# Fitting a helical minibinder to a peptidase A2 domain

How can a pair of helices grip a surface built largely from loops? This site on a bacterial peptidase A2 domain-containing protein mixes oily side chains, charges and exposed backbone. Covering oily groups is favorable, but polar groups that lose their water need new partners.

Target sequence: MYKKYTSLTAFPYYFNGSVYFPVIPLVFIAGEKRIRSQALVDSGATISIFGEETANSLGIDIILGKKTILGGVGGRIVGYIHNVKVRIAGKEFFCPIVFSHEYLVSFNLLGREAVFRQFKIIFEEKKNLLKLE

Starting binder, 68 residues: MSSIKAMKREEIRQLERLKAKFEAIARDPDASEEEKKEARRKIKIVEANKAMLREMYQSWMEEAEAQQ

This is the structural model for those sequences.
Amino acid sequence: MYKKYTSLTAFPYYFNGSVYFPVIPLVFIAGEKRIRSQALVDSGATISIFGEETANSLGIDIILGKKTILGGVGGRIVGYIHNVKVRIAGKEFFCPIVFSHEYLVSFNLLGREAVFRQFKIIFEEKKNLLKLE
Amino acid sequence: MSSIKAMKREEIRQLERLKAKFEAIARDPDASEEEKKEARRKIKIVEANKAMLREMYQSWMEEAEAQQ
Repeated sequence: MYKKYTSLTAFPYYFNGSVYFPVIPLVFIAGEKRIRSQALVDSGATISIFGEETANSLGIDIILGKKTILGGVGGRIVGYIHNVKVRIAGKEFFCPIVFSHEYLVSFNLLGREAVFRQFKIIFEEKKNLLKLE
Repeated sequence: MSSIKAMKREEIRQLERLKAKFEAIARDPDASEEEKKEARRKIKIVEANKAMLREMYQSWMEEAEAQQ
């Protein structure tokens, strides 16, 4: 049996002028639509969170998802979970994504749910490189 | 590490500027009661986002320290 990796993909960290972050590209797939995006891979985030512009581009009506509350003691916002098909490192799968009209943070997050079960994720901090197997 | 703190400061600063705009509406005698109510709601949303950002940065700082 041949050892086969259909996708051993390495992503250089994004450099914002000061700090390196494990930001990777992805594609959202909705019917015929293909929307390119990027997000920070964050093991401290339980679920993925994307800005409302992404939902708008996908034709998703945010409030029709499963309502959830984001945040904690310092304040909470309302979000909605949608199960959306994504392509990451050549692999396609459905991922629960929270969209919110109240999410004002400037970056998107890929959290542990679904995404972290699809890959062996390797953070090579010394090389500023993220590997997905 | 100081760069992560600088980035946090800039993100928070942007949210503070947004909050200040809604605070001005909430105090504006020419604004309707509906506009003032919506501004106060928006202020709460900004504060929630600031709290979320602080938690994210704290988590990233703890992970960085654990890599030692």

All structures and binding outcomes here come from computation, not measurement. Each mutant is compared with the parent, the best design so far, and its substitutions carry forward only if it improves on that parent.

## Glutamine 14 to arginine, alanine 48 to valine, leucine 53 to valine, glutamine 67 to asparagine

For binding, is this mutant an upgrade or a downgrade?

Result: A predicted upgrade, and it becomes the parent.

On the binder's first helix, Arg14 reaches target Ser106 and hydrogen-bonds to the Leu104 backbone, where glutamine had no lasting contact. On the second, Val48 adds target Ile77, while Val53 keeps target Val105 but loses Phe107. Position 67 stays free. The new contacts plausibly share the credit.

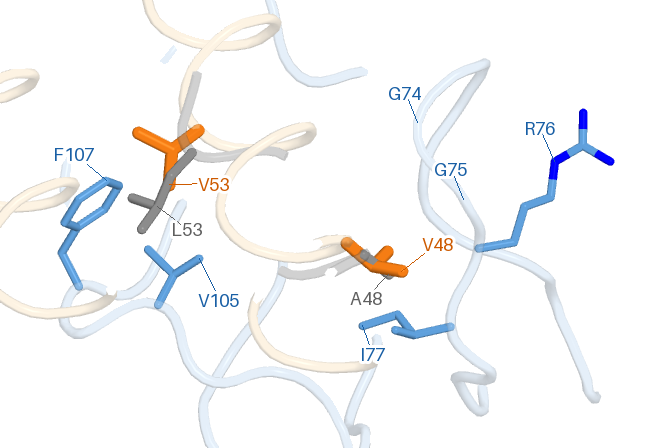
Alanine 48 to valine and leucine 53 to valine, with old side chains gray, new ones orange, and target residues including Ile77 and Val105 blue. Here and below, any dashes link polar atoms that lie close in one sampled model; only those that persist from model to model count as bonds in the text.

## Alanine 6 to glutamate, glutamate 11 to glutamine, leucine 15 to phenylalanine, arginine 41 to phenylalanine

How would you rate these substitutions?

Result: Very harmful, the prediction says.

Binder Phe41 cannot keep arginine's salt bridge to target Glu102. Binder Gln11 still bonds to target Ser106 but lets go of its backbone and of Phe107. These losses seem to outweigh binder Phe15 reaching target Val105. Position 6 remains unengaged.

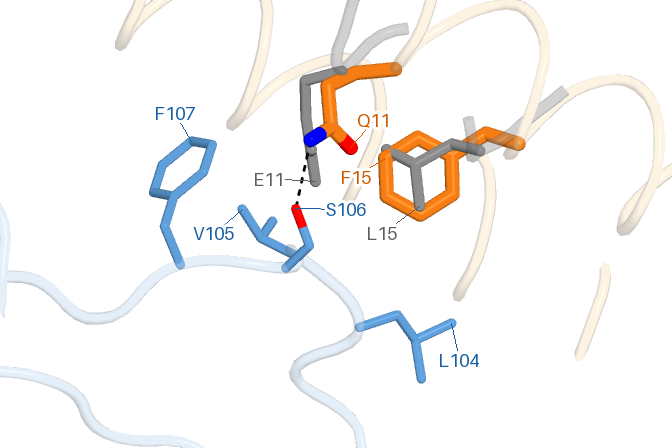
Glutamate 11 to glutamine and leucine 15 to phenylalanine, beside target Leu104 through Phe107.

## Glutamate 10 to serine, asparagine 49 to phenylalanine

What does this pair do to the interaction?

Result: It greatly loosens the modelled interaction.

The mutant cannot be placed reliably, so its contacts are unknown. In the parent, Glu10 has no stable partner, whereas Asn49 hydrogen-bonds to the target backbone at Glu102, Leu104 and Val105. A bulky ring unable to make those bonds is the likelier culprit.

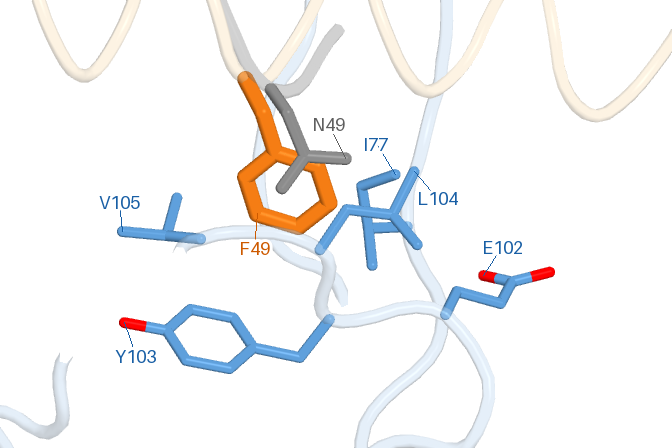
Asparagine 49 to phenylalanine, with target Ile77 and Glu102 through Val105.

## Valine 48 to alanine, asparagine 49 to leucine

What are these substitutions likely to do to binding?

Result: They are expected to diminish it.

Binder Leu49, close to asparagine in size, nestles against target Ile77 and Tyr103 through Val105, but makes no hydrogen bonds. Binder Ala48 loses target Ile77. Oily contact apparently cannot repay the cost of leaving backbone groups unpaired.

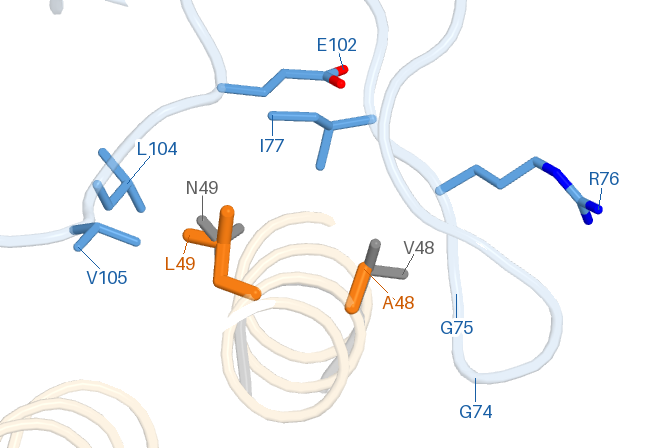
Asparagine 49 to leucine and valine 48 to alanine, near target Ile77 and Leu104.

## Glutamate 10 to tyrosine, glutamate 11 to valine, valine 48 to asparagine, tryptophan 60 to asparagine

Before this mutant goes on an order sheet, does it hurt binding?

Result: Yes, predicted binding suffers.

Binder Val11 loses the bonds to target Ser106, binder Asn48 trades target Ile77 for the Arg76 backbone, and binder Asn60 leaves target Leu40, Asp42 and Phe107 for Gly44. Binder Tyr10 gains aromatic neighbors, but the whole binder shifts, making blame hard to assign.

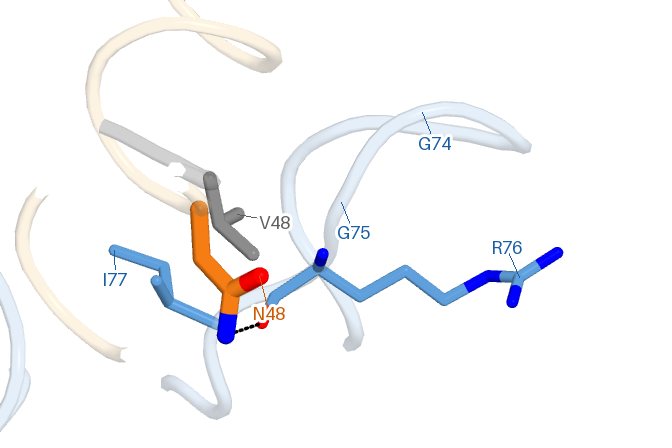
Valine 48 to asparagine, against target Gly74 through Ile77.

## Arginine 14 to glycine, leucine 15 to phenylalanine

Is this pair an upgrade or a downgrade?

Result: A computed downgrade.

Binder Gly14 gives up the bond to the target's Leu104 backbone and the contact with Ser106. Glycine also tends to destabilize helices. Binder Phe15 again adds target Val105, seemingly too little to compensate.

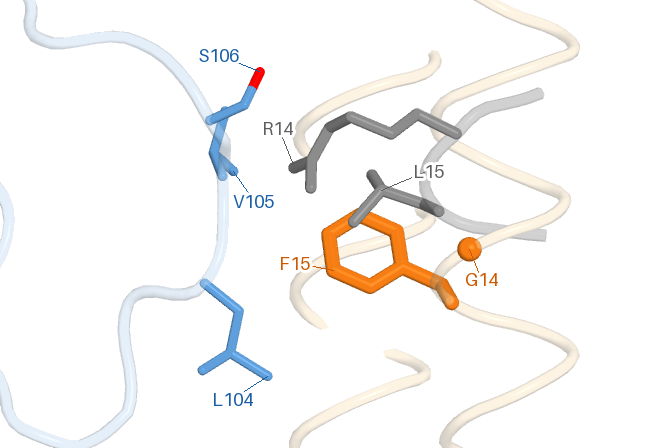
Leucine 15 to phenylalanine and arginine 14 to glycine, by target Leu104 through Ser106.

## Methionine 1 to leucine, glutamate 11 to asparagine, arginine 14 to alanine, alanine 51 to isoleucine

How does this set rate as a change to binding?

Result: Strongly harmful, as modelled.

Binder Asn11 and Ala14 no longer reach the target backbone at Ser106 and Leu104, probably loosening the first helix's hold. Binder Ile51 merely touches target Gly74, as alanine did, and position 1 stays out of the interface.

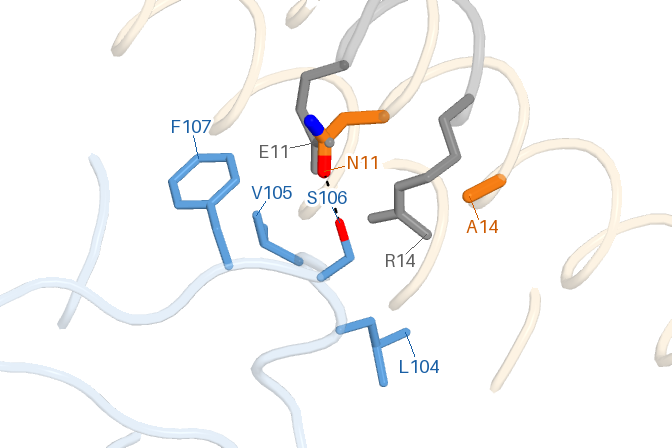
Glutamate 11 to asparagine and arginine 14 to alanine, facing target Leu104 through Phe107.

## Isoleucine 45 to valine, asparagine 49 to serine, methionine 56 to threonine, asparagine 67 to glutamine

What happens to the interaction here?

Result: It is predicted to loosen sharply.

Binder Ser49 keeps only the backbone bond to target Leu104, suggesting that a small hydroxyl cannot bridge the loop as an amide does. Meanwhile binder Val45 adds target Ile77, and binder Thr56 exchanges target Phe107 and Leu109 for a bond to Asp42.

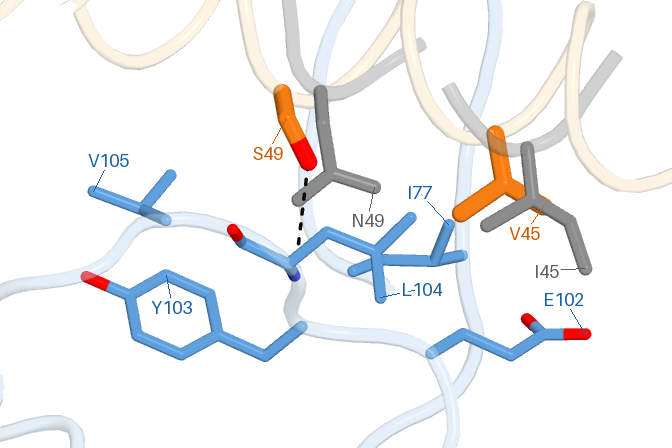
Asparagine 49 to serine and isoleucine 45 to valine, near target Ile77, Glu102 and Leu104.

## Valine 48 to alanine, tryptophan 60 to phenylalanine

What is the likely effect on binding?

Result: Next to nothing is predicted, so the parent stays.

Binder Phe60 only grazes target Phe21, abandoning Leu40, Asp42 and Phe107, and binder Ala48 loses target Ile77. New contacts from binder Met56 to target Tyr103 and Val105 may compensate, or tryptophan may contribute less than its size suggests.

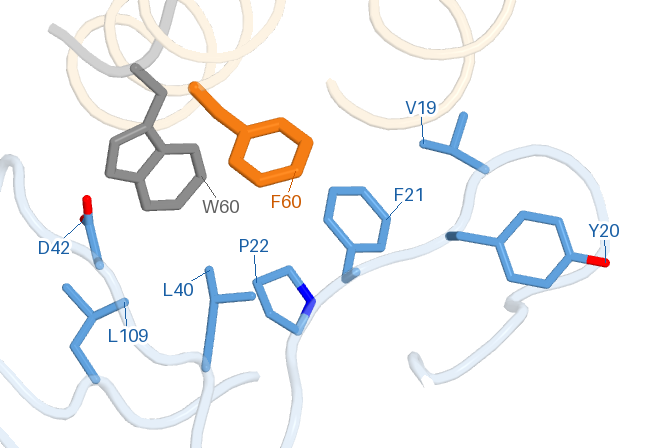
Tryptophan 60 to phenylalanine, among target Phe21, Leu40 and Asp42.

## Glutamate 11 to glutamine, arginine 14 to histidine, arginine 41 to leucine, valine 53 to isoleucine

Would ordering this mutant cost any binding?

Result: Yes, computed binding weakens.

Binder Gln11 and His14 preserve the parent's hydrogen bonds, and Ile53 adds target Phe107. However, binder Leu41 loses the salt bridge to target Glu102. That loss, or the removal of charge at positions 11 and 14, may explain the decline.

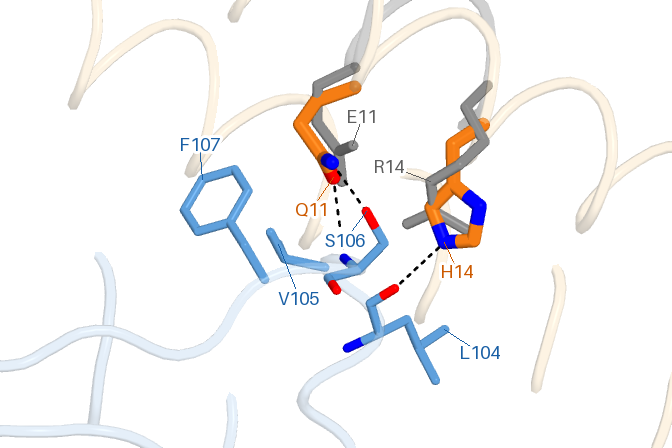
Glutamate 11 to glutamine and arginine 14 to histidine, alongside target Leu104 and Ser106.

## Glutamate 11 to leucine, arginine 14 to lysine, valine 48 to isoleucine, glutamate 63 to leucine

Upgrade or downgrade?

Result: A downgrade in predicted binding.

Binder Leu11 lies against target Val105 and Phe107 without bonding to Ser106. Binder Lys14 stays positive yet misses the target's Leu104 backbone, so arginine's shape may matter beyond its charge. Binder Ile48 keeps valine's partners, and Leu63 settles against target Ser43.

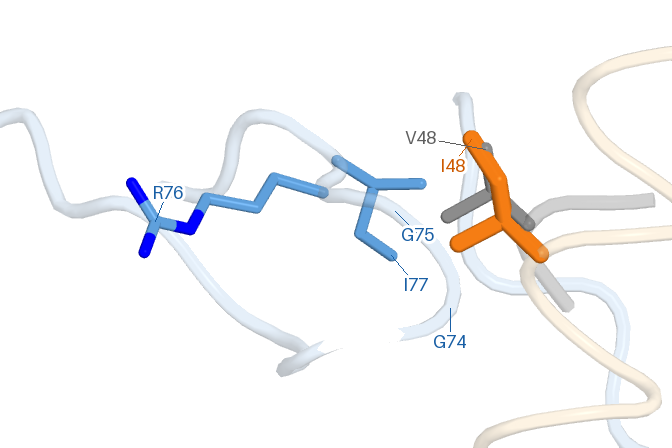
Valine 48 to isoleucine, next to target Gly74 through Ile77.

## Asparagine 49 to isoleucine, methionine 52 to tyrosine, glutamate 55 to phenylalanine, tyrosine 57 to phenylalanine

How would you judge this combination?

Result: It is expected to be very harmful.

Binder Ile49 offers the target backbone no hydrogen bonds, and Tyr52 loses methionine's contacts with target Ile77 and Tyr103. Neither new phenylalanine gains a partner. Both polar pairing and snug fit appear to suffer.

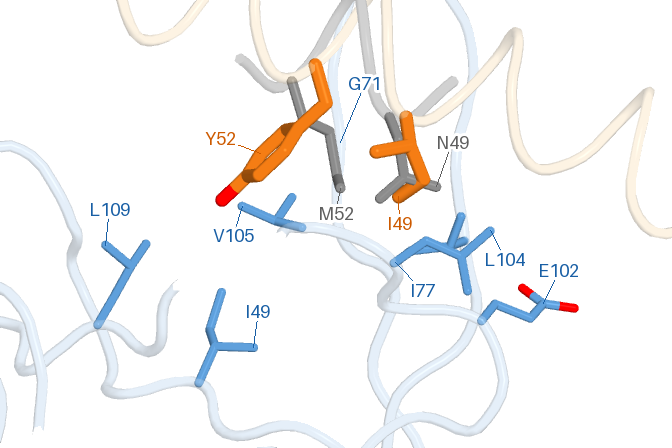
Asparagine 49 to isoleucine and methionine 52 to tyrosine, amid target Gly71, Ile77 and Leu104.

## Arginine 14 to asparagine, leucine 15 to serine, isoleucine 45 to lysine, asparagine 49 to leucine

What do these substitutions do to the interaction?

Result: They loosen it severely in the prediction.

No trustworthy arrangement emerges to reveal new contacts. In the parent, every replaced residue touches target Leu104, so the mutant probably dismantles the cradle around that leucine.

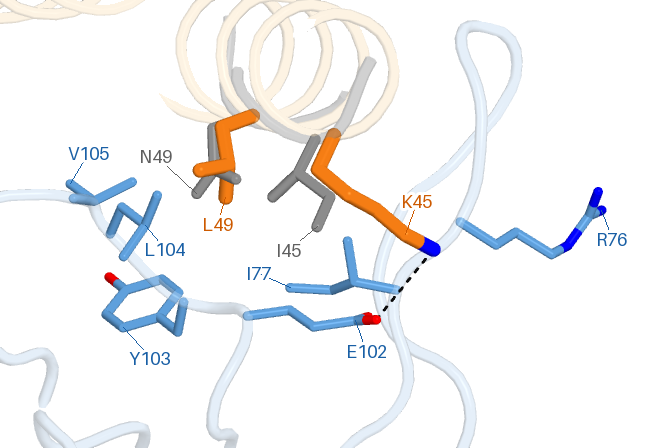
Asparagine 49 to leucine and isoleucine 45 to lysine, with target Ile77, Glu102 and Leu104.

## Glutamate 11 to methionine, arginine 41 to tyrosine

How is binding likely to respond?

Result: Modelled binding diminishes.

Binder Met11 touches target Val105 and Phe107 but drops the Ser106 bonds. Binder Tyr41 replaces the salt bridge to target Glu102 with a hydrogen bond, and binder Arg14 moves its bond from target Leu104 to Ser106. Weaker polar anchoring is a reasonable reading.

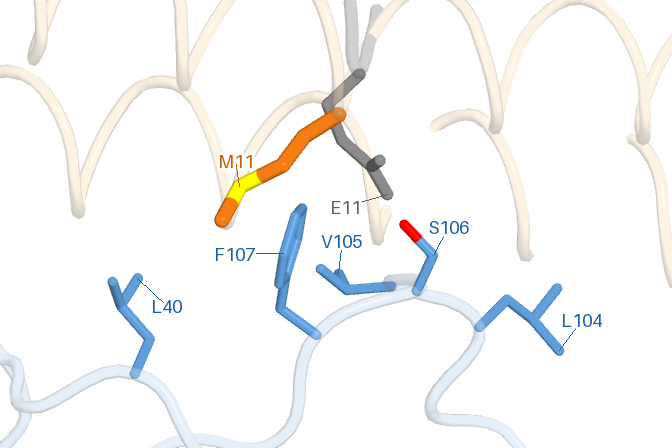
Glutamate 11 to methionine, near target Val105, Ser106 and Phe107.

## Methionine 56 to threonine, tryptophan 60 to arginine

Before you order this pair, does it hurt binding?

Result: No, it is predicted to help, and this mutant becomes the parent.

Binder Arg60 leaves tryptophan's site to touch target Pro22 and form a salt bridge with Glu125. Binder Thr56 keeps target Phe107 but releases Leu109. The binder shifts, and its Ser59 now bonds to target Asp42 and the Gly44 backbone. This polar network may explain the gain, though neither substitution is tested alone.

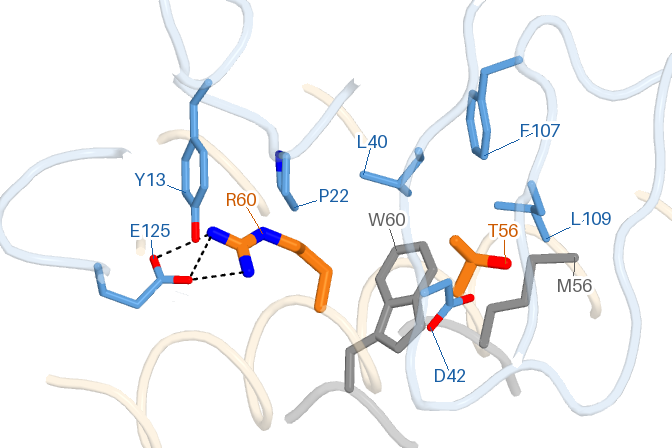
Tryptophan 60 to arginine and methionine 56 to threonine, with target Pro22, Asp42, Phe107 and Glu125.

## Asparagine 49 to threonine, asparagine 67 to histidine

Is this mutant a step up or down?

Result: A large predicted step down.

Binder Thr49 still touches target Leu104 and Val105 but makes no backbone bonds, and binder Ser59 loses its bonds too. Binder His67 only adds target Glu125 to its contacts, so position 49 is the likelier cause.

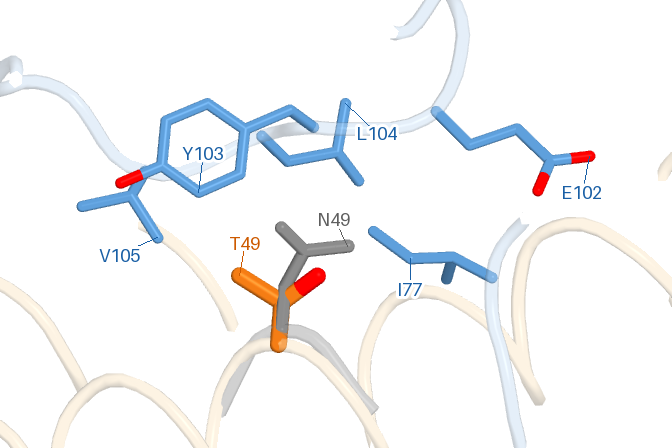
Asparagine 49 to threonine, beside target Glu102 through Val105.

## Serine 3 to threonine, arginine 14 to glutamate

What rating would you give this pair?

Result: Harmful, by the computation.

Binder Glu14 cannot donate arginine's hydrogen bond to target Leu104, and binder Glu11 loses the target's Ser106 backbone, perhaps because the neighboring acids repel. Binder Thr3 adds target Ser18, apparently a smaller consideration.

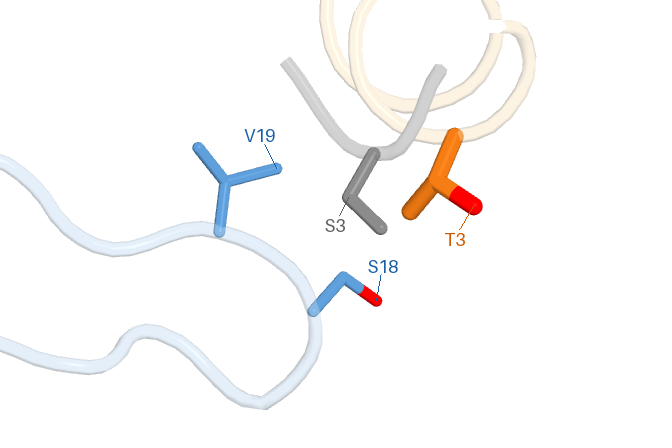
Serine 3 to threonine, by target Ser18 and Val19.

## Methionine 7 to phenylalanine, lysine 8 to phenylalanine

What becomes of the interaction?

Result: It is predicted to tighten, making this mutant the parent.

Binder Phe7 keeps target Phe21 and trades Asn16 and Val19 for Phe107. Binder Phe8 also meets target Phe107, where lysine had no lasting partner, while binder Tyr57 loses that contact. Clustering these rings plausibly shields more oily surface from water.

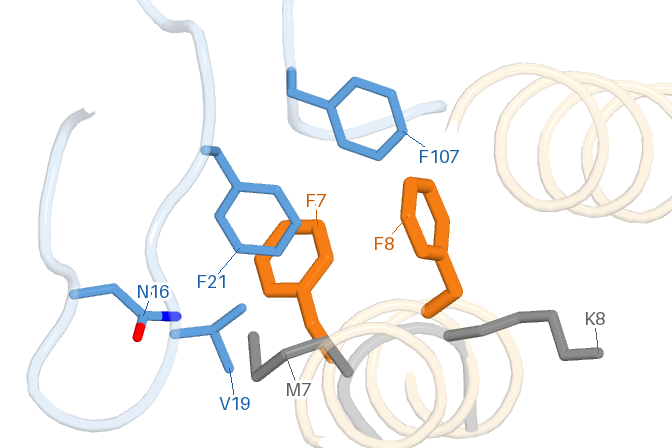
Methionine 7 to phenylalanine and lysine 8 to phenylalanine, with target Phe21 and Phe107.

## Glutamate 11 to leucine, valine 48 to threonine

What is this pair likely to do to binding?

Result: Diminish it, the prediction suggests.

Binder Leu11 loses the bonds to target Ser106, while binder Arg14 loses its backbone bond and binder Phe7 slips off target Phe107. Binder Thr48 gains a bond to the target's Arg76 backbone, which seems insufficient in exchange.

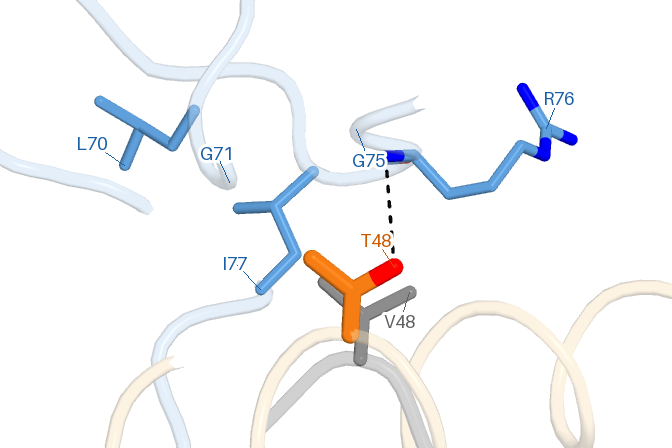
Valine 48 to threonine, near target Gly75, Arg76 and Ile77.

## What this target wants from a binder

The best design is the parent that adds Phe7 and Phe8 to the inherited Arg14, Val48, Val53, Thr56, Arg60 and Asn67. It is predicted to bind far better than the start, with a confidently modelled interface.

Final sequence: MSSIKAFFREEIRRLERLKAKFEAIARDPDASEEEKKEARRKIKIVEVNKAMVRETYQSRMEEAEANQ

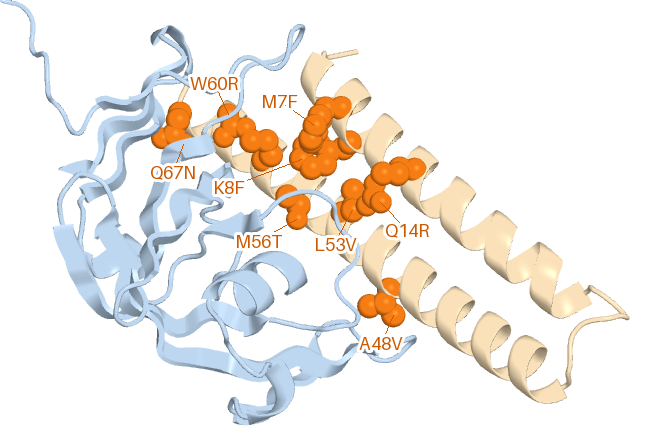
The final complex, with the target pale blue, the binder pale orange, and side chains that differ from the start as orange spheres.

Above all, the predictions favor hydrogen bonds to the target loop from Glu102 to Ser106, supplied by the binder's Asn49 amide, Glu11 carboxylate and Arg14 guanidinium. Every mutant replacing one of these fares worse, although always alongside other substitutions.

Around that polar core, they favor aliphatic side chains at binder positions 15, 45, 48 and 53, covering target Ile77, Leu104 and Val105, and aromatic rings at binder positions 7 and 8, by target Phe21 and Phe107. Farther along, binder Thr56 and Arg60 together suit an arrangement that engages target Asp42 and Glu125.

They disfavor shortening the loop's polar partners, reversing the charge at binder position 14 and, less certainly, removing binder Arg41. Most consistently, they disfavor trading a hydrogen bond to this loop's backbone for extra oily contact.